The binder covered a patch of the thiosulfate oxidation carrier complex protein SoxZ, from Campylobacterota, made up of exposed β-strand edges, the hydrophobic side chains between them and a neighboring loop. Such edges offer backbone hydrogen bonds to a partner strand, and this 66-residue minibinder laid its first and second strands along them. Nothing here was measured: the structures were computed, and each change in binding reflects how a structure prediction model judged the variant's interface.

Target sequence: MANMKIKASARNGIVKCKVMMKHDMLTYDQAKAKGTEANFITHITAKAGGKVVLDMSTSQFLSKNPLIKFDFSAEGLKAGDMLEMTWTDLSGKTVTESKEIKGL

Starting binder, which served as the initial lead: VSDARAVTFTVYNPDPSADITFDLRLRQLDARGRLVPVSRRVRVRPPGLTTVRVVFRRDGVDIYLD

Modelled complex:
Amino acid sequence: MANMKIKASARNGIVKCKVMMKHDMLTYDQAKAKGTEANFITHITAKAGGKVVLDMSTSQFLSKNPLIKFDFSAEGLKAGDMLEMTWTDLSGKTVTESKEIKGL
Amino acid sequence: VSDARAVTFTVYNPDPSADITFDLRLRQLDARGRLVPVSRRVRVRPPGLTTVRVVFRRDGVDIYLD
């Protein structure tokens, strides 16, 4: 089962990425109204070729099922290299998924 | 020029009338292989969804809210 939808492709020396993370992003106020516990992604990391290319702290205000678009230099990457996406949420759950970067 | 780098994501303000404030903290790899940090306090007006676009340029970082 996929917890993320990852697209990554290189063109003209730039890797362009779109990553959708399936997560409810339940805020403190929403959780209180529902009688449950808040839970939202607090940190996101992207790695390519073993190197961190994006590192984000996130909050309850990141929208539900967040879509993160980002781009970085393809310098130093080679065919077969993967984009590795990791997120951690408030509950401590950590999810990592990888996708081959096309067009390298 | 095609060497600009960007990070785009969407925030949700559930309040019908009050701003929310969050600390935007991220690092992105630049052309020289260094993680460039951004730390900004961002205010998002009600209501609903706002797209945040962080653009890394040679001479600075620009943040756009729509």

The first candidate combined Thr8Leu and Arg27Ile. Binder Thr8, on the first strand, had paired its backbone with target Lys69, while Arg27, on the second, had met target Asp55 through backbone pairing, packing and a salt bridge. The predicted effect was strongly negative, and the binder could not be placed reliably. Isoleucine cannot form a salt bridge, a plausible cause, although either mutation could have been responsible.

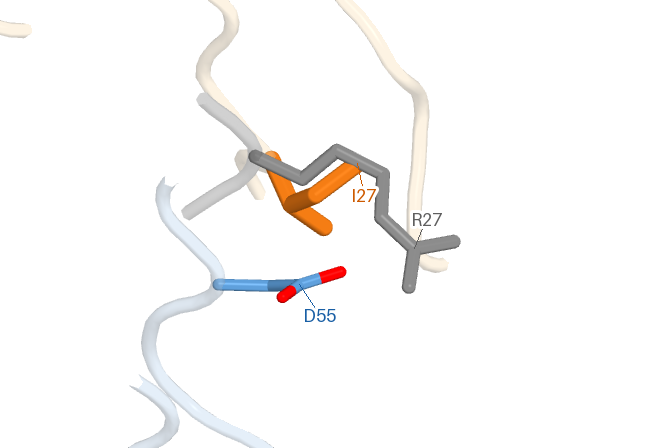
Arg27Ile overlaid on the earlier pose near target Asp55, with the old side chain gray, the new one orange and the target's residues blue. Only one of the repeated predictions is pictured each time, with dashes for its possible hydrogen bonds; the description keeps to bonds found in a majority of the models.

Next came Ala4Lys, Arg5Ala, Tyr12Glu and Leu35His. Binder Ala4 and Arg5 had only brushed the target around Asp71. Tyr12 had paired with target Phe61 and rested against Ser63, and binder Leu35 had lain on target Val52 and Val53. Together the mutations had a negative predicted effect. Glu12 kept only its backbone pairing, and His35 traded packing for a hydrogen bond to the target's Val52 backbone, so lost side-chain packing was a likely cost.

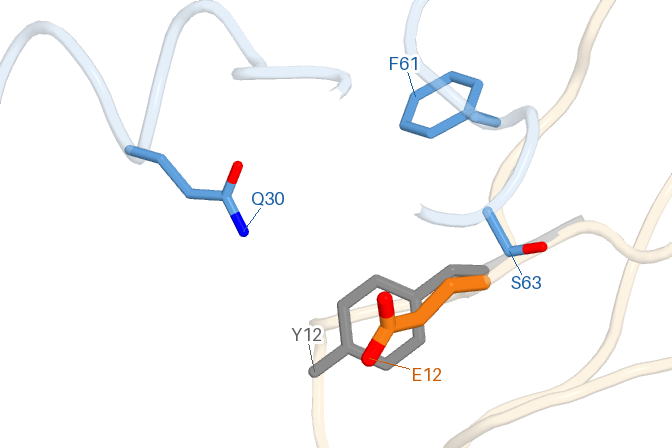
Tyr12Glu beside target Gln30, Phe61 and Ser63.

Another candidate carried Val7Gly, Phe9Leu, Tyr12Asn and Ala31Val. Val7 had packed against target Leu54 and Phe70, and Phe9 against target Met56 and Leu62. Tyr12 had lined the target's loop, and Ala31 had grazed target Ser73 and Glu75. The predicted effect was sharply negative, with no dependable binding arrangement. Trimming the first strand's hydrophobic face may have hurt, as may glycine's flexibility.

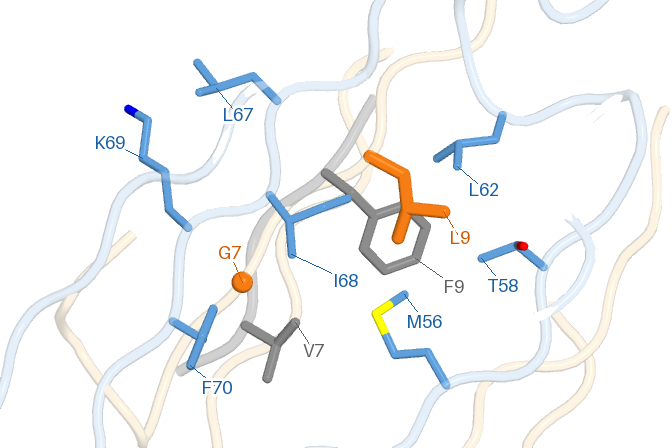
Phe9Leu and Val7Gly overlaid on the earlier pose, near target Met56, Leu62, Ile68 and Phe70.

Val7Tyr, tried alone, replaced the valine that sat against target Leu54 and Phe70. Its predicted effect was strongly negative. The modelled complex became uncertain, suggesting that a large ring with a polar tip fitted poorly in this space.

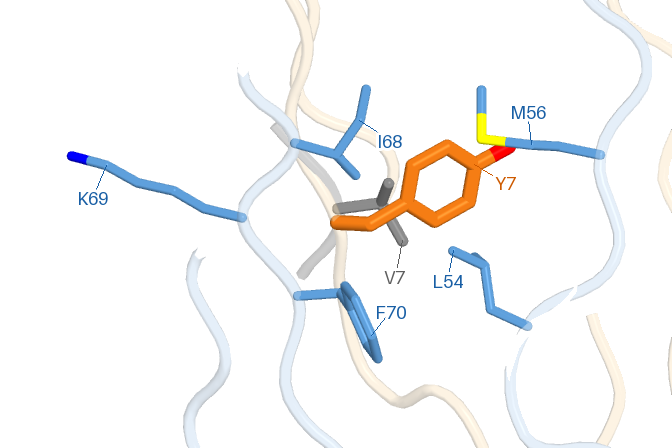
Val7Tyr among target Leu54, Met56, Ile68 and Phe70.

Val7Thr kept the branched shape of that same valine but exchanged a methyl for a hydroxyl. Here the predicted effect was negative. Thr7 still touched target Phe70 but no longer Leu54, probably because a hydroxyl is a poorer partner for a nonpolar surface.

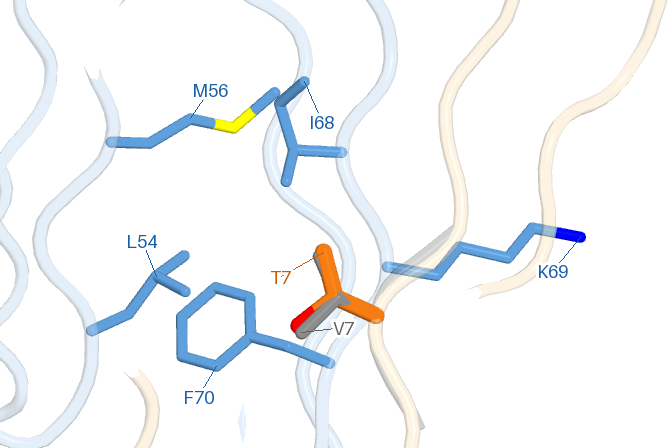
Val7Thr with target Leu54, Met56 and Phe70.

Phe9Val, Ile20Val, Arg25Asp and Ala31Pro were made together. Phe9 had contacted target Met56 and Leu62, Ile20 had leaned on target Phe61, Arg25 had paired with target Ser57, and Ala31 had made only glancing contact from a loop. A large negative predicted effect followed. Both valines and Asp25 kept their partners, and Val9 also reached target Ile68, but Pro31 had no steady contact and binder Thr10 lost packing and a hydrogen bond at target Ser63. Smaller side chains may have filled the interface less well even while touching the same residues.

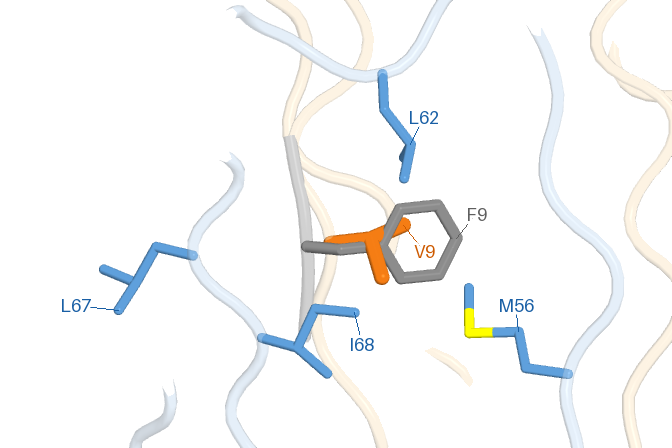
Phe9Val facing target Met56, Leu62, Leu67 and Ile68.

On the second strand, Thr21Tyr and Leu26Lys replaced a threonine that had skimmed target Phe61 and a leucine that had pressed on target Met56. The predicted effect was strongly negative, and no trustworthy complex emerged. Burying a charge is costly, which made lysine beside methionine the likelier culprit, though it was not tested alone.

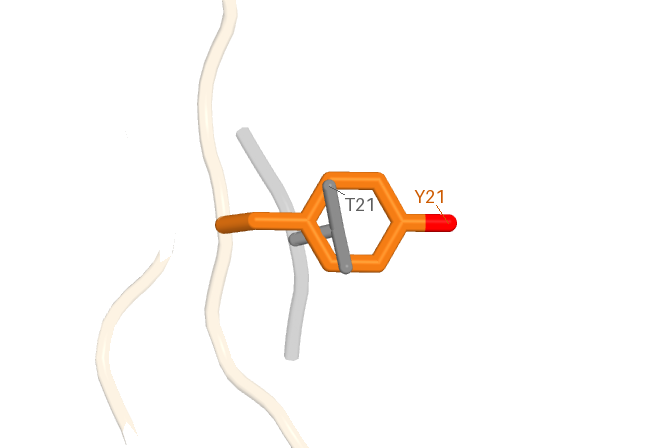
Thr21Tyr overlaid on the earlier pose, with no target residue near enough to draw.

Val7Pro was then joined with Leu29Arg. Val7 had faced target Leu54 and Phe70, while Leu29 had packed against target Lys51 and Val53 and paired with the latter's backbone. The pair had a strongly negative predicted effect, leaving the binder's position unresolved. Proline lacks a backbone amide hydrogen and may have distorted the strand, while arginine put a charge where leucine had packed.

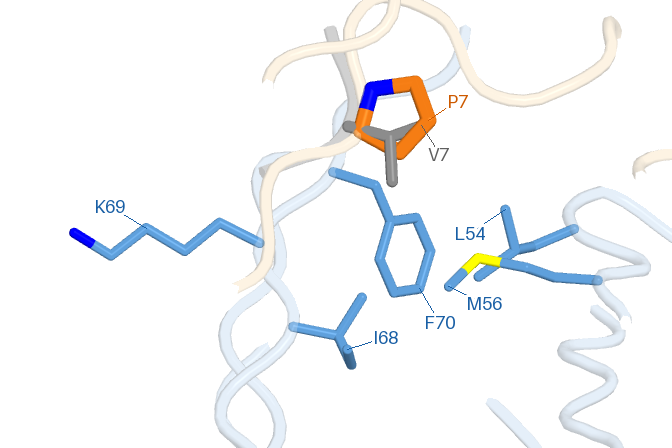
Val7Pro near target Leu54, Lys69 and Phe70.

Tyr12Trp and Leu29Phe enlarged the residue beside target Phe61 and Ser63 and the one beside target Lys51 and Val53. The predicted effect proved negative. Trp12 packed against target Gln30 instead of Ser63, and Phe29 added target Val52 but lost its backbone pairing with Val53. The extra bulk may have come at the expense of strand alignment.

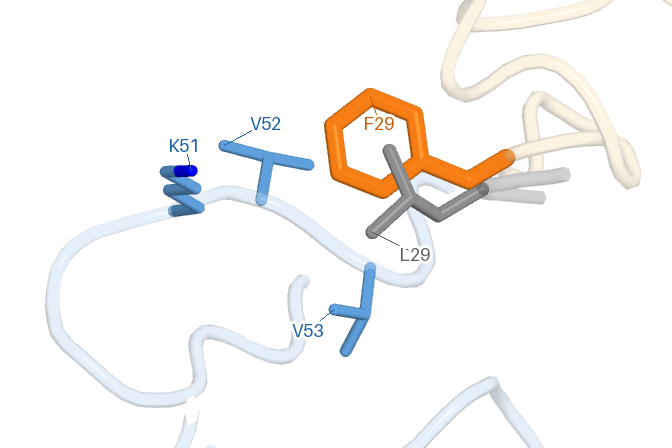
Leu29Phe alongside target Lys51, Val52 and Val53.

With the starting design still the current lead, Arg5Thr changed a first-strand arginine that had lightly touched target Ile14, Asp71, Phe72 and Ser73. The predicted effect was positive, and this candidate became the current lead. Thr5 settled against target Asp71 and Phe72, and binder Leu29 now reached Phe72 too. Threonine is short and β-branched, a shape that favors strands, and it probably let this end of the binder sit closer.

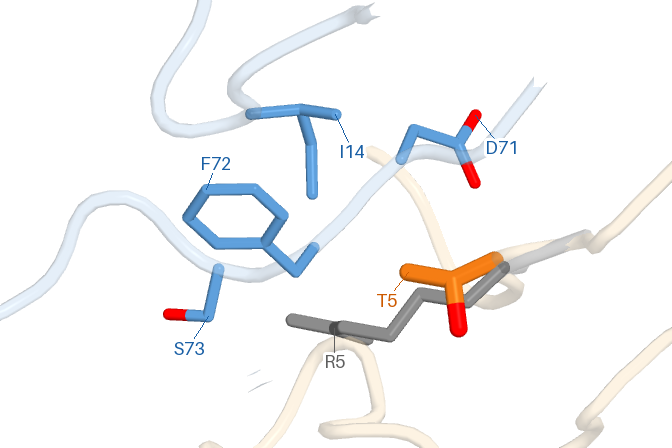
Arg5Thr with target Ile14, Asp71, Phe72 and Ser73.

To that lead were added Val7Tyr, Leu26Ile, Arg27Lys and Gln28Arg. Val7 had touched target Leu54 and Phe70, Leu26 target Met56, and Arg27 target Asp55. Gln28 had rested on target Leu54 and hydrogen-bonded to the backbone of Asp71. The predicted effect was strongly negative, with no reliable placement. Val7Tyr had done similar harm alone, so little could be inferred about its companions.

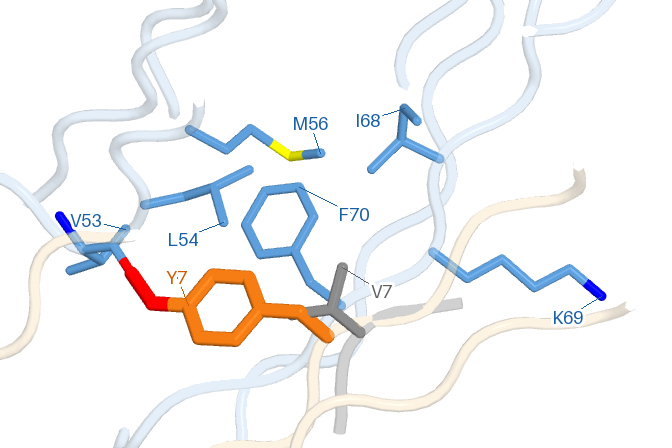
Val7Tyr near target Val53, Leu54, Met56 and Phe70.

Thr5Phe put an aromatic ring where threonine had met target Asp71 and Phe72. This had a negative predicted effect. Phe5 kept those partners and added target Ile14 and Ser73, but binder Leu29 lost its hold on target Phe72. The ring seemed to gain its contacts by disturbing a neighbor's.

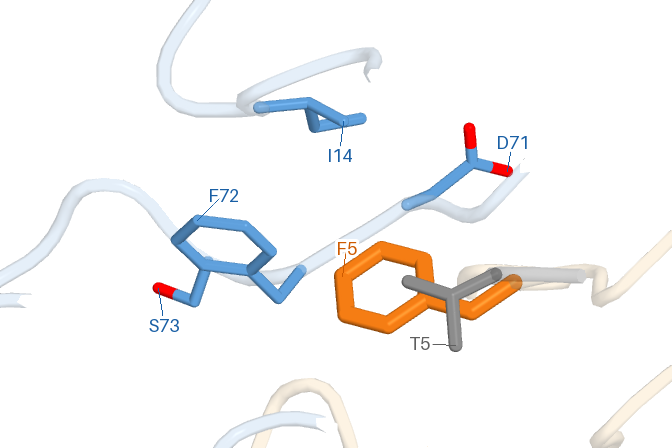
Thr5Phe beside target Ile14, Asp71, Phe72 and Ser73.

Ala6Ser, Val7Thr, Asp15Leu and Gly33Ser formed the next candidate. Ala6 had bonded through its backbone to target Asp71, and Val7 had lain against target Leu54 and Phe70. Asp15 had lacked a steady partner, and Gly33, on the third strand, had only brushed target Ser73. The predicted effect was positive, and all four mutations entered the current lead. Ser33 hydrogen-bonded to target Ser73 and Glu75, Ser6 kept the backbone bonds, Leu15 still had no steady contact, and Thr7 again lost target Leu54. The new polar bonds may have outweighed Val7Thr, which had been unfavorable alone, but no candidate isolated them.

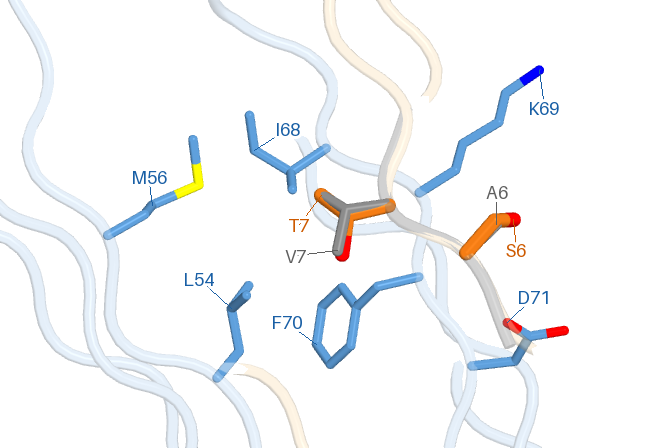
Val7Thr and Ala6Ser near target Leu54, Phe70 and Asp71.

Ile20Trp and Leu29Asp altered an isoleucine resting on target Phe61 and a leucine now touching target Val53 and Phe72. The predicted effect was large and negative. Trp20 reached target Gln60 as well as Phe61, but binder Pro14 lost its contact with that ring. Asp29 formed a salt bridge with target Lys51 but gave up Phe72, and binder Asp30 lost its backbone pairing with target Ser73. The new interactions apparently did not repay what they displaced.

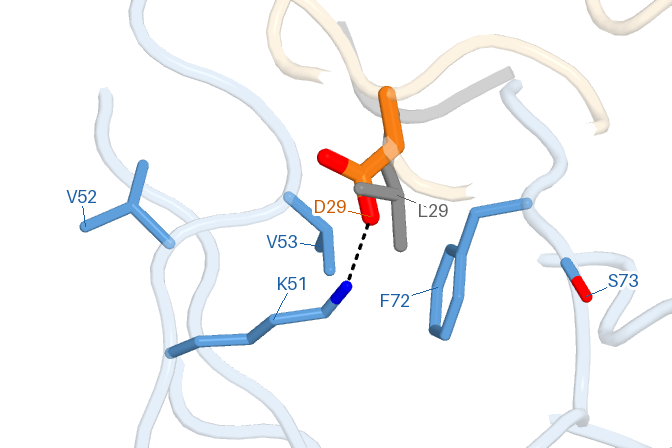
Leu29Asp among target Lys51, Val53, Phe72 and Ser73.

A further candidate combined Phe9Val, Thr10Val, Gln28Met and Ala31Asp. Phe9 had engaged target Met56 and Leu62, Thr10 target Ser63, and Gln28 target Leu54 and Asp71, while Ala31 had grazed target Ile14 and Ser73. The predicted effect came out negative. Val9 exchanged target Met56 for Ile68 and Val10 stayed paired with target Ser63, but Met28 made only faint contact and Asp31 none that lasted. Despite gains at binder Ser6, Thr7 and Tyr12, Thr5 lost its packing and Leu29 its backbone pairing, suggesting that their end of the interface had loosened.

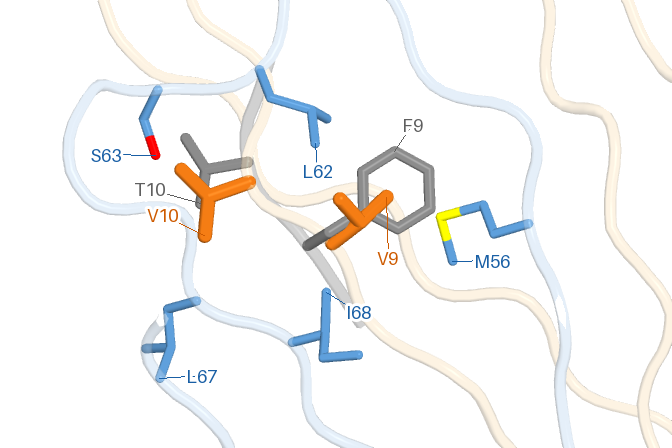
Phe9Val and Thr10Val with target Met56, Leu62, Ser63 and Ile68.

Thr5Leu and Arg25Trp replaced the threonine against target Asp71 and Phe72 and the arginine paired with target Ser57. Their predicted effect was strongly negative. Leu5 added target Ile14 and Trp25 kept the pairing, while binder Asp30 lost its backbone bond to target Ser73. These modest shifts did not explain so large a drop.

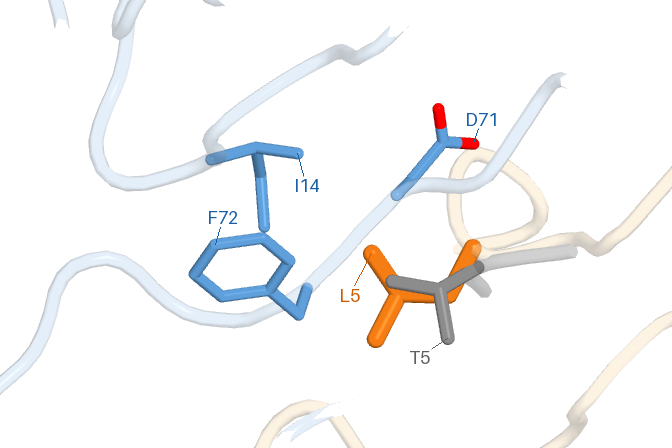
Thr5Leu next to target Ile14, Asp71 and Phe72.

Tyr12Asn was combined with Gln28Leu. In the current lead, Tyr12 had offered only backbone pairing with target Phe61, and Gln28 had touched target Leu54 and bonded to the backbone of Asp71. The predicted effect was positive, and both mutations were kept. Asn12 preserved the pairing, Leu28 packed against target Leu54 and Phe70, and binder Leu35 regained target Val53, although the glutamine's hydrogen bond and binder Asp30's pairing with target Ser73 were lost. Leucine plausibly suited this hydrophobic patch better, but the two mutations were not separated.

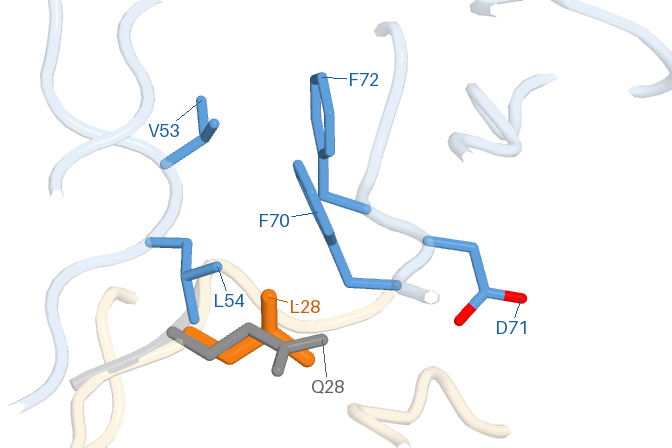
Gln28Leu among target Val53, Leu54, Phe70 and Asp71.

That candidate was the best overall, with predicted binding far better than that of the starting design. It carried Arg5Thr, Ala6Ser, Val7Thr, Tyr12Asn, Asp15Leu, Gln28Leu and Gly33Ser.

Final sequence: VSDATSTTFTVNNPLPSADITFDLRLRLLDARSRLVPVSRRVRVRPPGLTTVRVVFRRDGVDIYLD

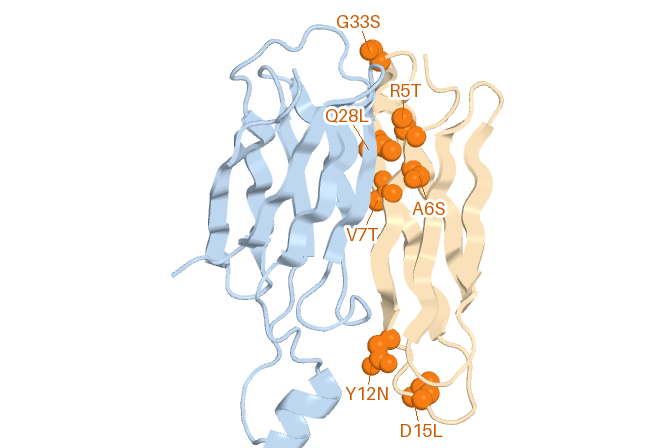
The whole final complex, with the target pale blue, the binder pale orange and the side chains that differ from the start as orange spheres.

The predictions favored a binder that paired with SoxZ along both edges, using the backbone of positions 6, 8, 10 and 12 on one side and 25, 27 and 29 on the other. Its hydrophobic contacts came from Phe9 on target Met56 and Leu62, Leu26 on target Met56, Leu28 on target Leu54 and Phe70, and Leu29 on target Val53 and Phe72, with binder Val11, Pro14 and Ile20 gathered around target Phe61. Single mutations gave the firmest guidance, favoring small β-branched residues at binder positions 5 and 7: threonine at 5, and valine over threonine at 7 when compared directly. Grouped mutations gave more tentative support to Arg27 opposite target Asp55 and Ser33 beside target Ser73 and Glu75. The predictions argued against aromatic bulk at binder positions 5 and 7 and, less certainly, against glycine or proline at 7, a smaller residue at 9, a charge at 26 or 29, and new contacts bought at the cost of existing hydrophobic packing.